# A minibinder against a clostridial LytTR-type protein

The starting design was a 93-residue minibinder against an HTH LytTR-type domain-containing protein from Clostridia. All structures and binding outcomes described here were computed, and none came from an experiment.

Target sequence: MRTRIEQVGEHDPEEIVIRCRQITPEIESMALKIGSTDKHPVLPSFFKGDMQYYLSLAEIVFFETDAERVFAHTVNDSFETRMRLYALEAVLPGNFVRVSRSAIVNIQQVYSIQKGITGVSLIAFRKTHKVIYCSRMYRSNLIRKMEARG

Starting binder: DADEAGQRRADAFIARMQARRKSFKSFKAYVRAFRREARAEVAKHPNDWLRNALRGYLRFLRLELALLRGEGSYEDVGSDGGDDEDDEDDEDD

Structure prediction before any mutation:
């Protein structure tokens, strides 16, 4: 892959251009990650109705969709975020792992993973009774990330 | 504390039921027994963590049962139907 740097005028917007023969999910993810480096990181905002809450990512156990809304779950509570799971996946630290079409888990808080007889796995967490399921398609990546954790 | 005690009791209960898994004639029979015995365990040892953990595990067993029957998909699991009565009123007898 060739790289070049081109200086622009003081009134021109700065940009990064990825020239590719096909747009792939990997290229889209790369563009999103690069785009966040020239400003503050894009962090989710957390809401209950009109109230906005300021949470650290360490407090979050998992994200889960419910209908068309995405909720961040802490040990005892849940908060709506306005980011879709794919956007969250692109900006969250590597300890947040997609485990299904509907969920992202914080692997630092996982207590146990039990593989069921159908191949779906049950994820349990240390400080809450809340649980998340991992689909078959996502299981190998989850286990790999769990083993790299420590 | 009460949450840690509930967690330990839930883990122990699930482990005991898992150890008996093969003594049941079918997975459906296992799920029915789990539901019945979990209700008894919570009645004997009232505890919010225990109750919620066993409900969550029962929901997982019901998802697996549905998948074995070719019904639904993982993405259909959002239901809170842990209090369904279809198990005890299910027919045949």
């Amino acid at each position: 892959m060739r790289t070049r740097i081109e200086q622009v005028g003081e009134h021109d917007p700065e940009e990064i251009v990825i020239r590719c023969r096909q747009i792939t999910p990997e290229i889209e993810s790369m563009a999103l990650k690069i785009g966040s480096t020239d400003k503050h990181p894009v962090l989710p905002s957390f809401f209950k109705g009109d109230m906005q809450y300021y949470l650290s990512l360490a407090e979050i156990v998992f994200f889960e969709t419910d209908a068309e809304r995405v909720f961040a779950h802490t040990v005892n509570d849940s908060f709506e975020t306005r980011m879709r799971l794919y956007a969250l996946e692109a900006v969250l630290p590597g300890n947040f792992v997609r485990v299904s079409r509907s969920a992202i888990v914080n692997i630092q808080q996982v207590y146990s993973i039990q593989k069921g007889i159908t191949g779906v796995s049950l994820i349990a967490f240390r400080k809450t009774h809340k649980v998340i399921y991992c689909s078959r398609m996502y299981r190998s990546n989850l286990i790999r990330k769990m083993e790299a954790r420590g | 504390d009460a949450d840690e005690a509930g967690q330990r009791r839930a883990d122990a209960f699930i482990a005991r039921m898992q150890a008996r898994r093969k003594s049941f004639k079918s997975f459906k029979a296992y799920v029915r027994a789990f539901r019945r015995e979990a209700r008894a365990e919570v009645a004997k040892h009232p505890n919010d963590w225990l109750r919620n953990a066993l409900r969550g595990y029962l929901r997982f067993l019901r998802l697996e049962l549905a998948l074995l029957r070719g019904e639904g998909s993982y993405e259909d699991v959002g239901s809170d139907g842990g209090d369904d009565e279809d198990d005890e009123d299910d027919e045949d007898d």

The binder's third helix lay across the target's strands and adjoining loops, with binder Phe60 against target Gly116, Val120, Leu122 and Tyr133. Its first helix reached target Tyr111 and Gln114, its second touched target Ile117, and the loop after its third ran past target Arg101 and Ser135.

Each round altered the template, the best design so far. Substituted residues always belong to the binder, and their contact partners to the target.

## Round 1

In Asp11→Gly/Phe27→Arg/Asn52→Leu/Glu75→Tyr, the original residues had contacted target Tyr111, Ile117, His129 and Arg101, respectively. Adding these substitutions was predicted to make binding much weaker. The variant could not be placed reliably on the target, so no contacts were available to explain the loss.

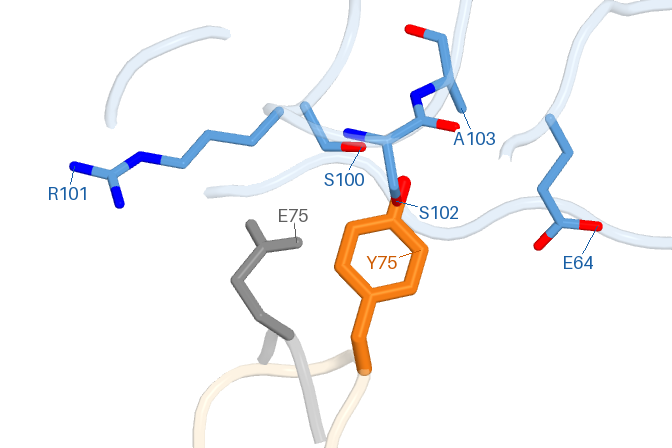
Glu75→Tyr overlaid on the earlier pose near target Arg101, with the old side chain gray, the new one orange and target residues blue. Dashes in these pictures mark polar contacts in a single prediction; the discussion ignores those that don't recur across predictions.

## Round 2

Gln7→Arg/Tyr74→Asp replaced a first-helix glutamine that grazed target Tyr111, Phe125 and Arg126, and a loop tyrosine resting on Ser100, Val120, Tyr133 and Ser135. With this pair, predicted binding improved, and the variant became the template. Binder Asp74 formed a salt bridge with target Arg136 and hydrogen-bonded to its backbone, while binder Arg7 made only glancing contact. The charge pairing plausibly helped, though neither substitution was tested alone.

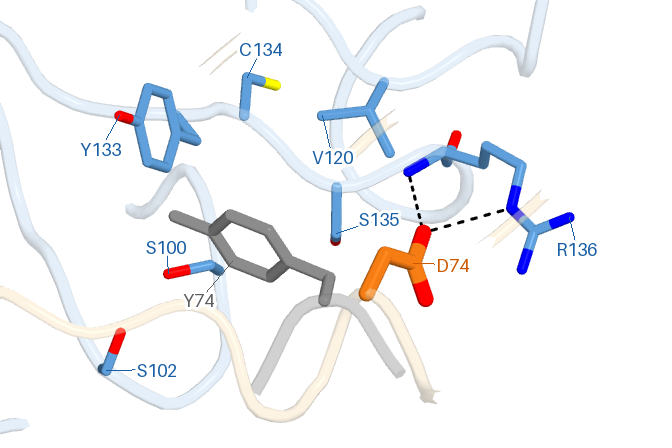
Tyr74→Asp beside target Val120, Tyr133, Ser135 and Arg136.

## Round 3

Gly56→Asn/Asp74→Pro changed a third-helix glycine that scarcely reached target Val131 and Tyr133, along with the aspartate paired with Arg136. In the modelled complex, this was an affinity-enhancing change, and it was carried forward. Binder Asn56 hydrogen-bonded to the backbone of target His129 and lay against Val131. Binder Pro74 touched target Thr118 and kept a backbone bond to Arg136, whose salt bridge passed to binder Glu75. Filling the space beside the glycine may have contributed.

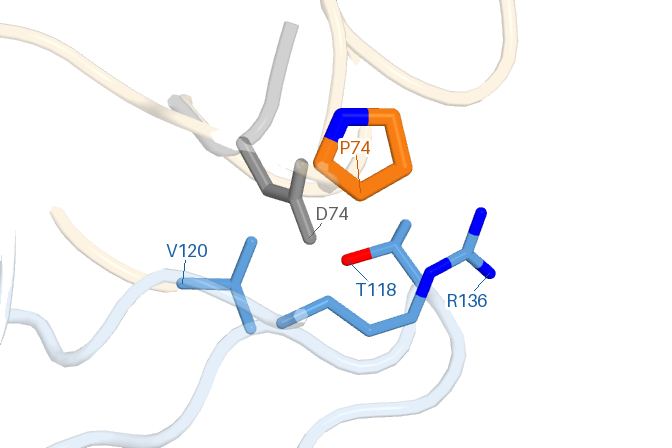
Asp74→Pro near target Thr118, Val120 and Arg136, with the old binder overlaid on the new pose.

## Round 4

Before Arg7→Met/Pro74→Tyr, the arginine touched target Tyr111 and bonded to the Arg126 backbone, while the proline met Thr118 and Arg136. When these substitutions went in, predicted affinity fell. Methionine kept only the Tyr111 contact, tyrosine settled on target Ser100, Val120 and Ser135, and binder Glu75 lost its salt bridge. Giving up polar contacts at both sites was the likely cost.

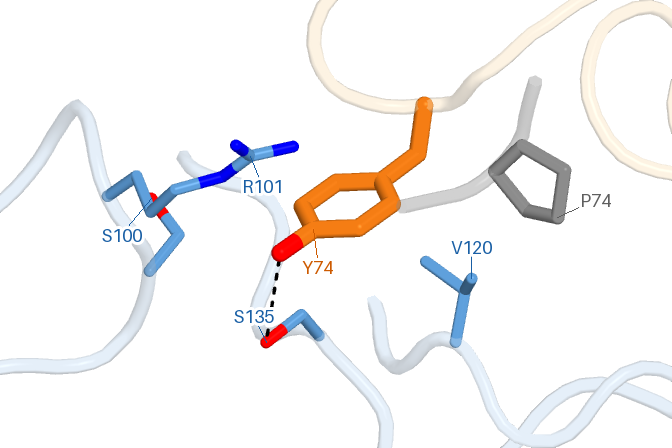
Pro74→Tyr near target Ser100, Val120 and Ser135, with the old binder overlaid on the new pose.

## Round 5

Asn56→Gly/Pro74→Glu exchanged the asparagine on target His129 and Val131 and the proline on Thr118 and Arg136. Computed binding afterward was weaker. Binder Glu74 paired with target Arg136 much as aspartate had, but Gly56 only brushed target Tyr133. Together with round 3, this suggested that the asparagine was useful.

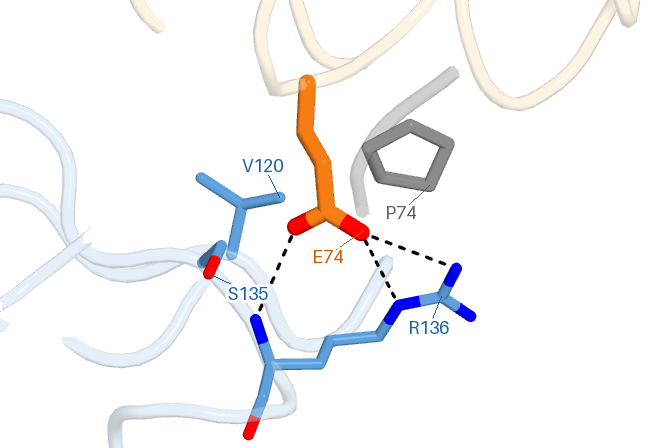
Pro74→Glu near target Val120, Ser135 and Arg136, with the old binder overlaid on the new pose.

## Round 6

Arg7→Pro/Asn52→Arg/Phe60→Glu/Leu63→Ala involved the binder's contacts with target Tyr111, His129, the patch around Leu122, and Tyr133, respectively. Adding this set was expected to weaken binding greatly. No dependable bound structure emerged. A carboxylate on a nonpolar patch and a proline within a helix were both plausible causes.

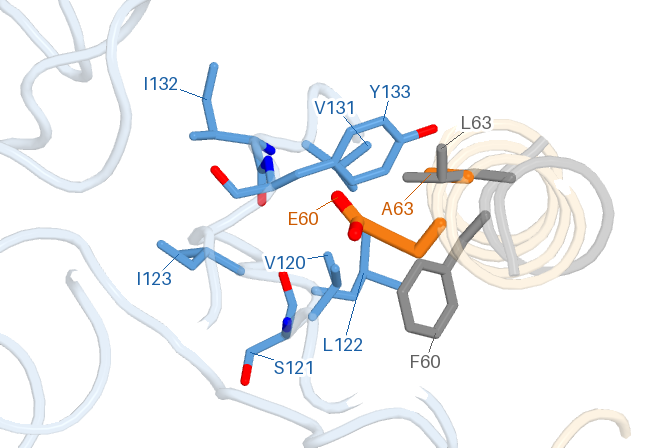
Phe60→Glu/Leu63→Ala overlaid on the earlier pose near target Val120, Leu122 and Tyr133.

## Round 7

Arg7→Glu/Glu75→Phe replaced the arginine at target Tyr111 and Arg126 and the loop glutamate paired with Arg136. Here, predicted binding suffered. Binder Glu7 still touched target Tyr111 but made no backbone bond, and binder Phe75 lay on target Arg136 and Met137 with no charge to offer. Binder Tyr57 also lost its hydrogen bond to target Gln114, so several polar losses may have added up.

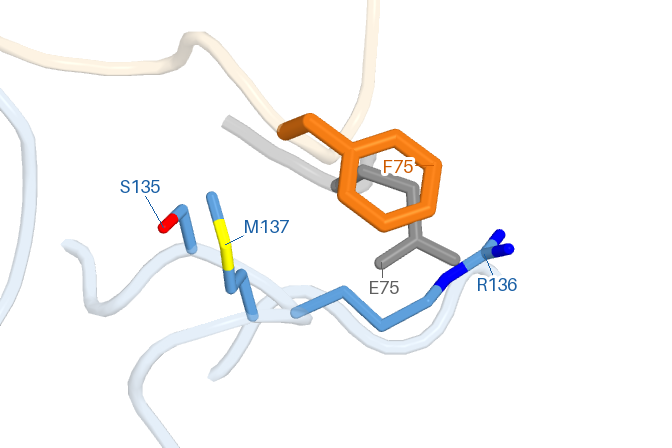
Glu75→Phe beside target Ser135, Arg136 and Met137.

## Round 8

In Asp11→Thr/Phe60→His/Leu63→Met/Asp80→Phe, the first three residues had engaged target Tyr111, the Leu122 patch and Tyr133, while the fourth had no lasting partner. For the modelled complex, this was a strongly affinity-reducing change. Threonine lost the Tyr111 bond, and histidine kept Leu122 and Tyr133 but not Gly116 or Val120. Methionine reached Val120 and Tyr133, and binder Phe80 found no stable contact. The smaller, more polar ring at position 60 probably covered the patch less well.

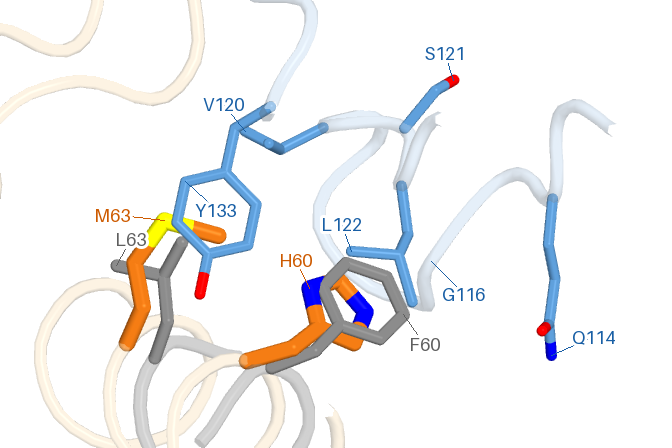
Phe60→His/Leu63→Met against target Gly116, Val120, Leu122 and Tyr133.

## Round 9

Asn52→Ser/Val77→Asn altered an asparagine hydrogen-bonded to target His129 and a loop valine seated on Val120 and Ser135. With these in the binder, computed affinity fell. Serine touched His129 without the bond, and binder Asn77 disengaged. Binder Pro74 also let go of target Thr118 and Arg136, suggesting that the valine had helped anchor the loop.

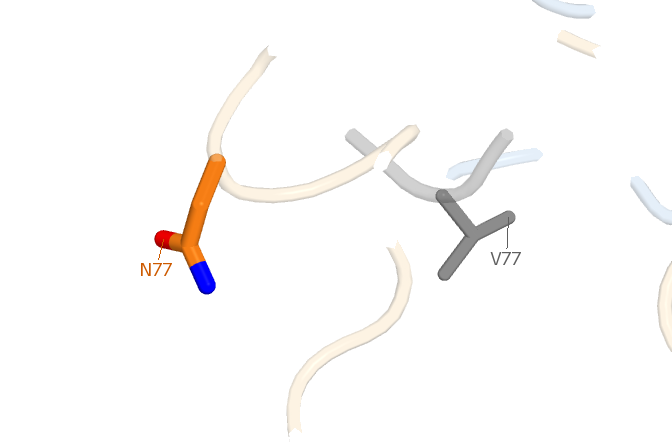
Val77→Asn with the old binder overlaid on the new pose and no target residue near enough to draw.

## Round 10

Tyr57→Arg/Leu67→Val/Glu75→Asp/Val77→Ile changed two helix residues, contacting target Gln114, Leu122 and Thr118, and two loop residues, contacting Arg136, Val120 and Ser135. Binding after these substitutions was predicted to be weaker. The new side chains retained those partners, although position 77 lost its backbone bond to Ser135 and binder Arg7 left target Tyr111. The contacts did not clearly explain the decline.

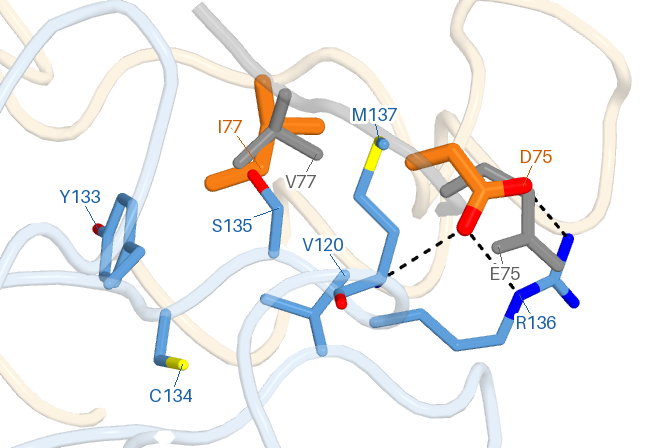
Glu75→Asp/Val77→Ile near target Val120, Tyr133, Arg136 and Met137.

## Round 11

Phe27→Met/Leu68→Met replaced two helix residues resting on target Ile117, the leucine also on Thr118. Adding the methionines was expected to leave binding about the same, and the template was retained. Both made only faint contact, which implied that close packing at these positions mattered little.

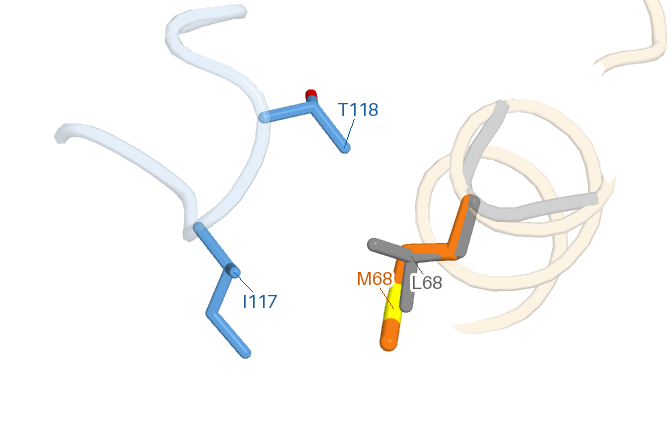
Leu68→Met beside target Ile117 and Thr118.

## Round 12

Before Trp49→Phe/Asn52→Arg/Pro74→Asp/Asp80→Ala, the tryptophan spanned target Lys127 to His129, the asparagine bonded to His129, the proline met Thr118 and Arg136, and the aspartate had no steady partner. Predicted binding was essentially unaffected, so the template stayed. Phenylalanine lost Lys127, arginine lost the His129 bond, and alanine grazed Val131 and Tyr133. Binder Asp74 took over the salt bridge to target Arg136 from binder Glu75. Gains and losses apparently balanced.

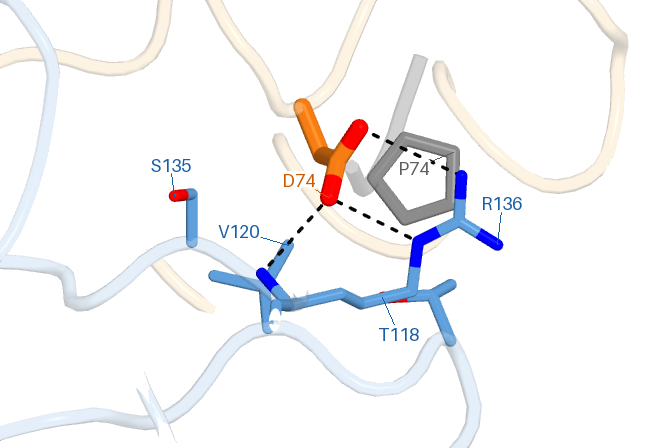
Pro74→Asp near target Thr118, Val120 and Arg136.

## Round 13

Val77→Asp/Gly78→Ala changed the loop valine on target Val120 and Ser135 and a glycine whose backbone bonded to Ser102. In the computed complex, the pair was an affinity-reducing change. Neither new residue held a contact, and binder Pro74 lost its backbone bond to target Arg136. As in round 9, a polar residue at position 77 seemed to loosen the loop, though alanine may also have restricted its shape.

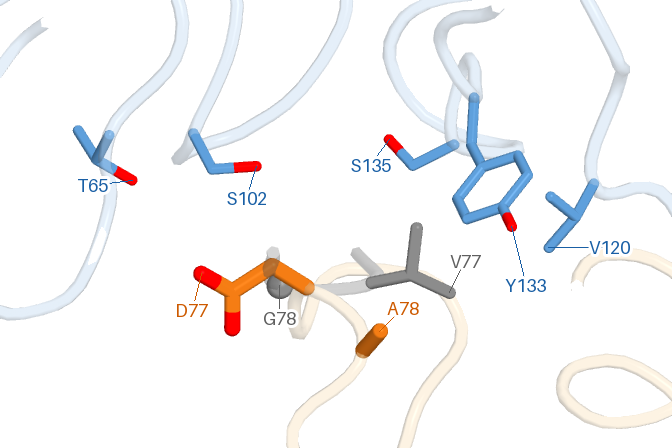
Val77→Asp/Gly78→Ala near target Ser102, Val120 and Ser135.

## Round 14

Phe60→Val/Glu64→Asn replaced the ring on the target's Leu122 patch and a third-helix glutamate that hydrogen-bonded to the Ile117 and Thr118 backbone and the Thr118 side chain. When both went in, predicted affinity fell sharply. The binder had no trustworthy placement. Both shorter side chains may have failed to reach their partners, but their effects could not be separated.

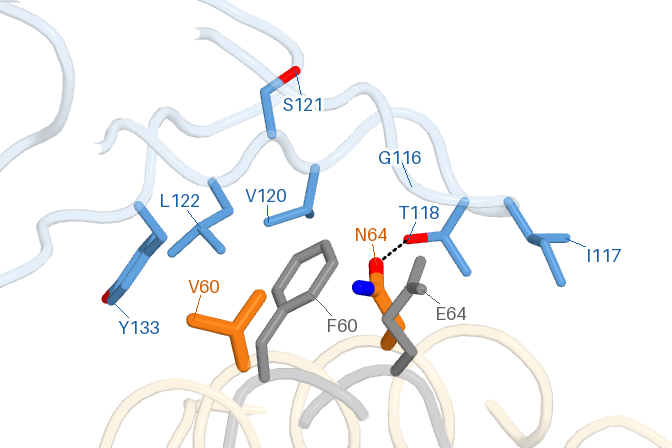
Phe60→Val/Glu64→Asn with target Ile117, Thr118, Leu122 and Tyr133.

## Round 15

Trp49→Phe/Tyr57→Gln/Gly72→Val/Pro74→Asp altered the tryptophan on target Lys127 to His129, the tyrosine on Gln114 and Leu122, an unengaged loop glycine, and the proline on Thr118 and Arg136. Modelled binding afterward was stronger, and this variant became the template.

Phenylalanine kept target Thr128 and His129, glutamine kept the Gln114 bond, and valine had no lasting partner. Aspartate formed a salt bridge with Arg136 and bonded to the backbone there and at Met137. Binder Arg7 also gained bonds to the backbone of target Phe125 and Thr128. These additions may have helped, but round 12 had included Trp49→Phe/Pro74→Asp without benefit, so the accompanying substitutions evidently mattered.

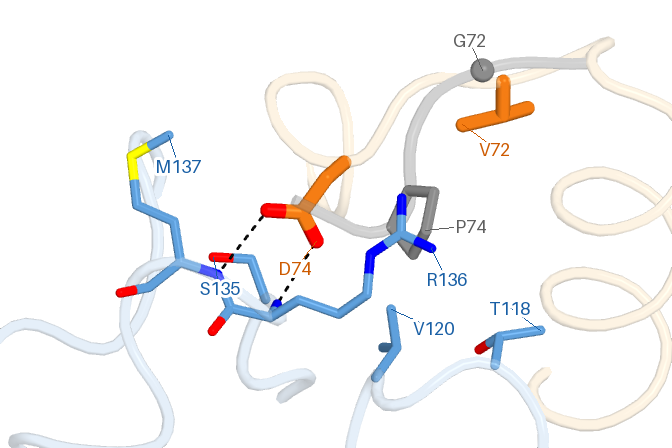
Gly72→Val/Pro74→Asp with target Ser135, Arg136 and Met137.

## Round 16

Phe60→Tyr/Asp74→Gln changed the ring on the target's Leu122 patch and the aspartate paired with Arg136. Adding them was predicted to make little difference, and they were not kept. Tyrosine retained most of the packing and bonded to the backbone of target Gln114, Gly116 and Val120. Glutamine bonded to the Thr118 and Arg136 backbone without a salt bridge. Either both substitutions were tolerated or their effects cancelled.

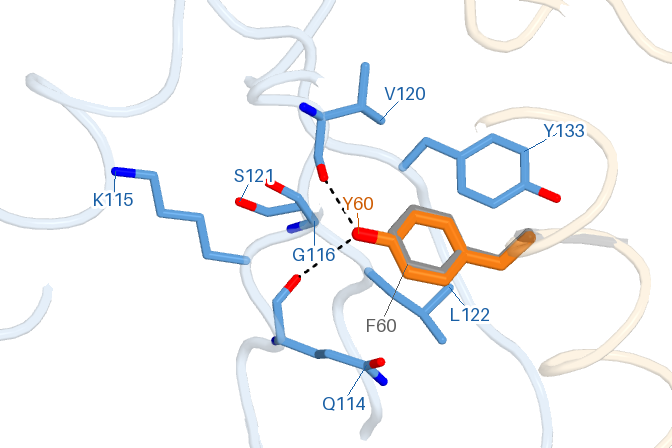
Phe60→Tyr among target Gln114, Gly116, Val120, Leu122 and Tyr133.

## Round 17

Asn52→Phe/Glu75→Arg replaced the asparagine bonded to target His129 and the glutamate now paired with Arg101. Computed binding was largely unaffected, leaving the template unchanged. Phenylalanine rested on His129, while arginine brought a like charge close to Arg101. The lost salt bridge may have been worth little, although the contacts did not explain this tolerance.

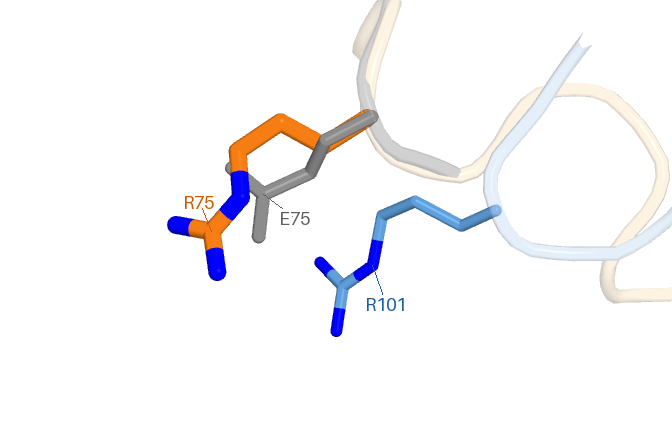
Glu75→Arg beside target Arg101.

## Round 18

In Asn56→His/Leu63→Phe/Glu64→Asp/Leu67→Ala, all on the third helix, the asparagine had met target His129 and Val131, the glutamate had held the Ile117–Thr118 loop, and the leucines had covered Tyr133, Thr118 and Val120. For the predicted complex, this was a strongly affinity-reducing change. Histidine added a bond to His129, but phenylalanine moved from Tyr133 to Val120, aspartate lost the bonds to Thr118, and alanine hardly reached it. A looser hold on target Thr118 was a likely cause.

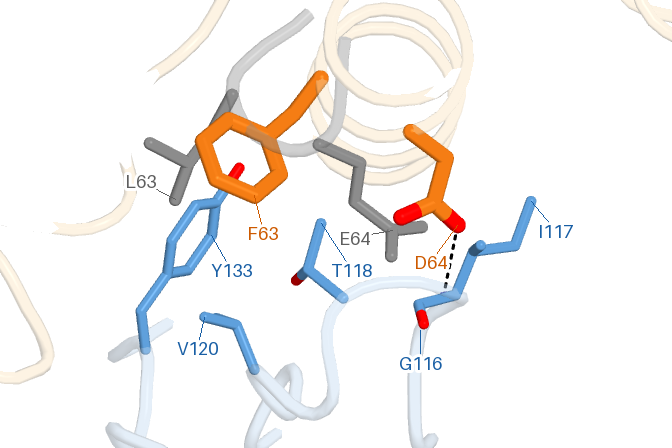
Leu63→Phe/Glu64→Asp near target Ile117, Thr118, Val120 and Tyr133.

## The best design and what the target favors

The round 15 variant ranked highest, with a confidently modelled interface and far better predicted binding than the start. It carried Gln7→Arg/Trp49→Phe/Gly56→Asn/Tyr57→Gln/Gly72→Val/Tyr74→Asp.

Final binder: DADEAGRRRADAFIARMQARRKSFKSFKAYVRAFRREARAEVAKHPNDFLRNALRNQLRFLRLELALLRGEVSDEDVGSDGGDDEDDEDDEDD

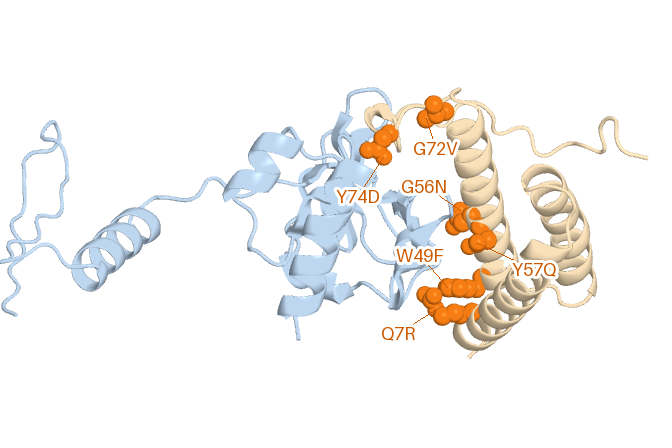
The final complex, with the target pale blue, the binder pale orange and side chains that differ from the start as orange spheres.

The predictions favored a third helix with a large aromatic residue at position 60, phenylalanine or tyrosine, over target Val120, Leu122 and Tyr133, and a glutamate at position 64 reaching the target's Ile117–Thr118 backbone. Leucines at binder positions 63 and 67 completed this core. Around it, the better designs offered hydrogen bonds from binder Arg7, Asp11, Asn56 and Gln57. In the binder's loop, they had valine at 77, glycine at 78, and aspartate or proline at 74, with an acidic side chain near target Arg136.

Binder positions 27, 49, 52 and 68 appeared more permissive, though every preference was inferred from grouped substitutions. The predictions argued against small or charged residues at 60, shorter side chains at 64, glycine at 56 and polar residues at 77.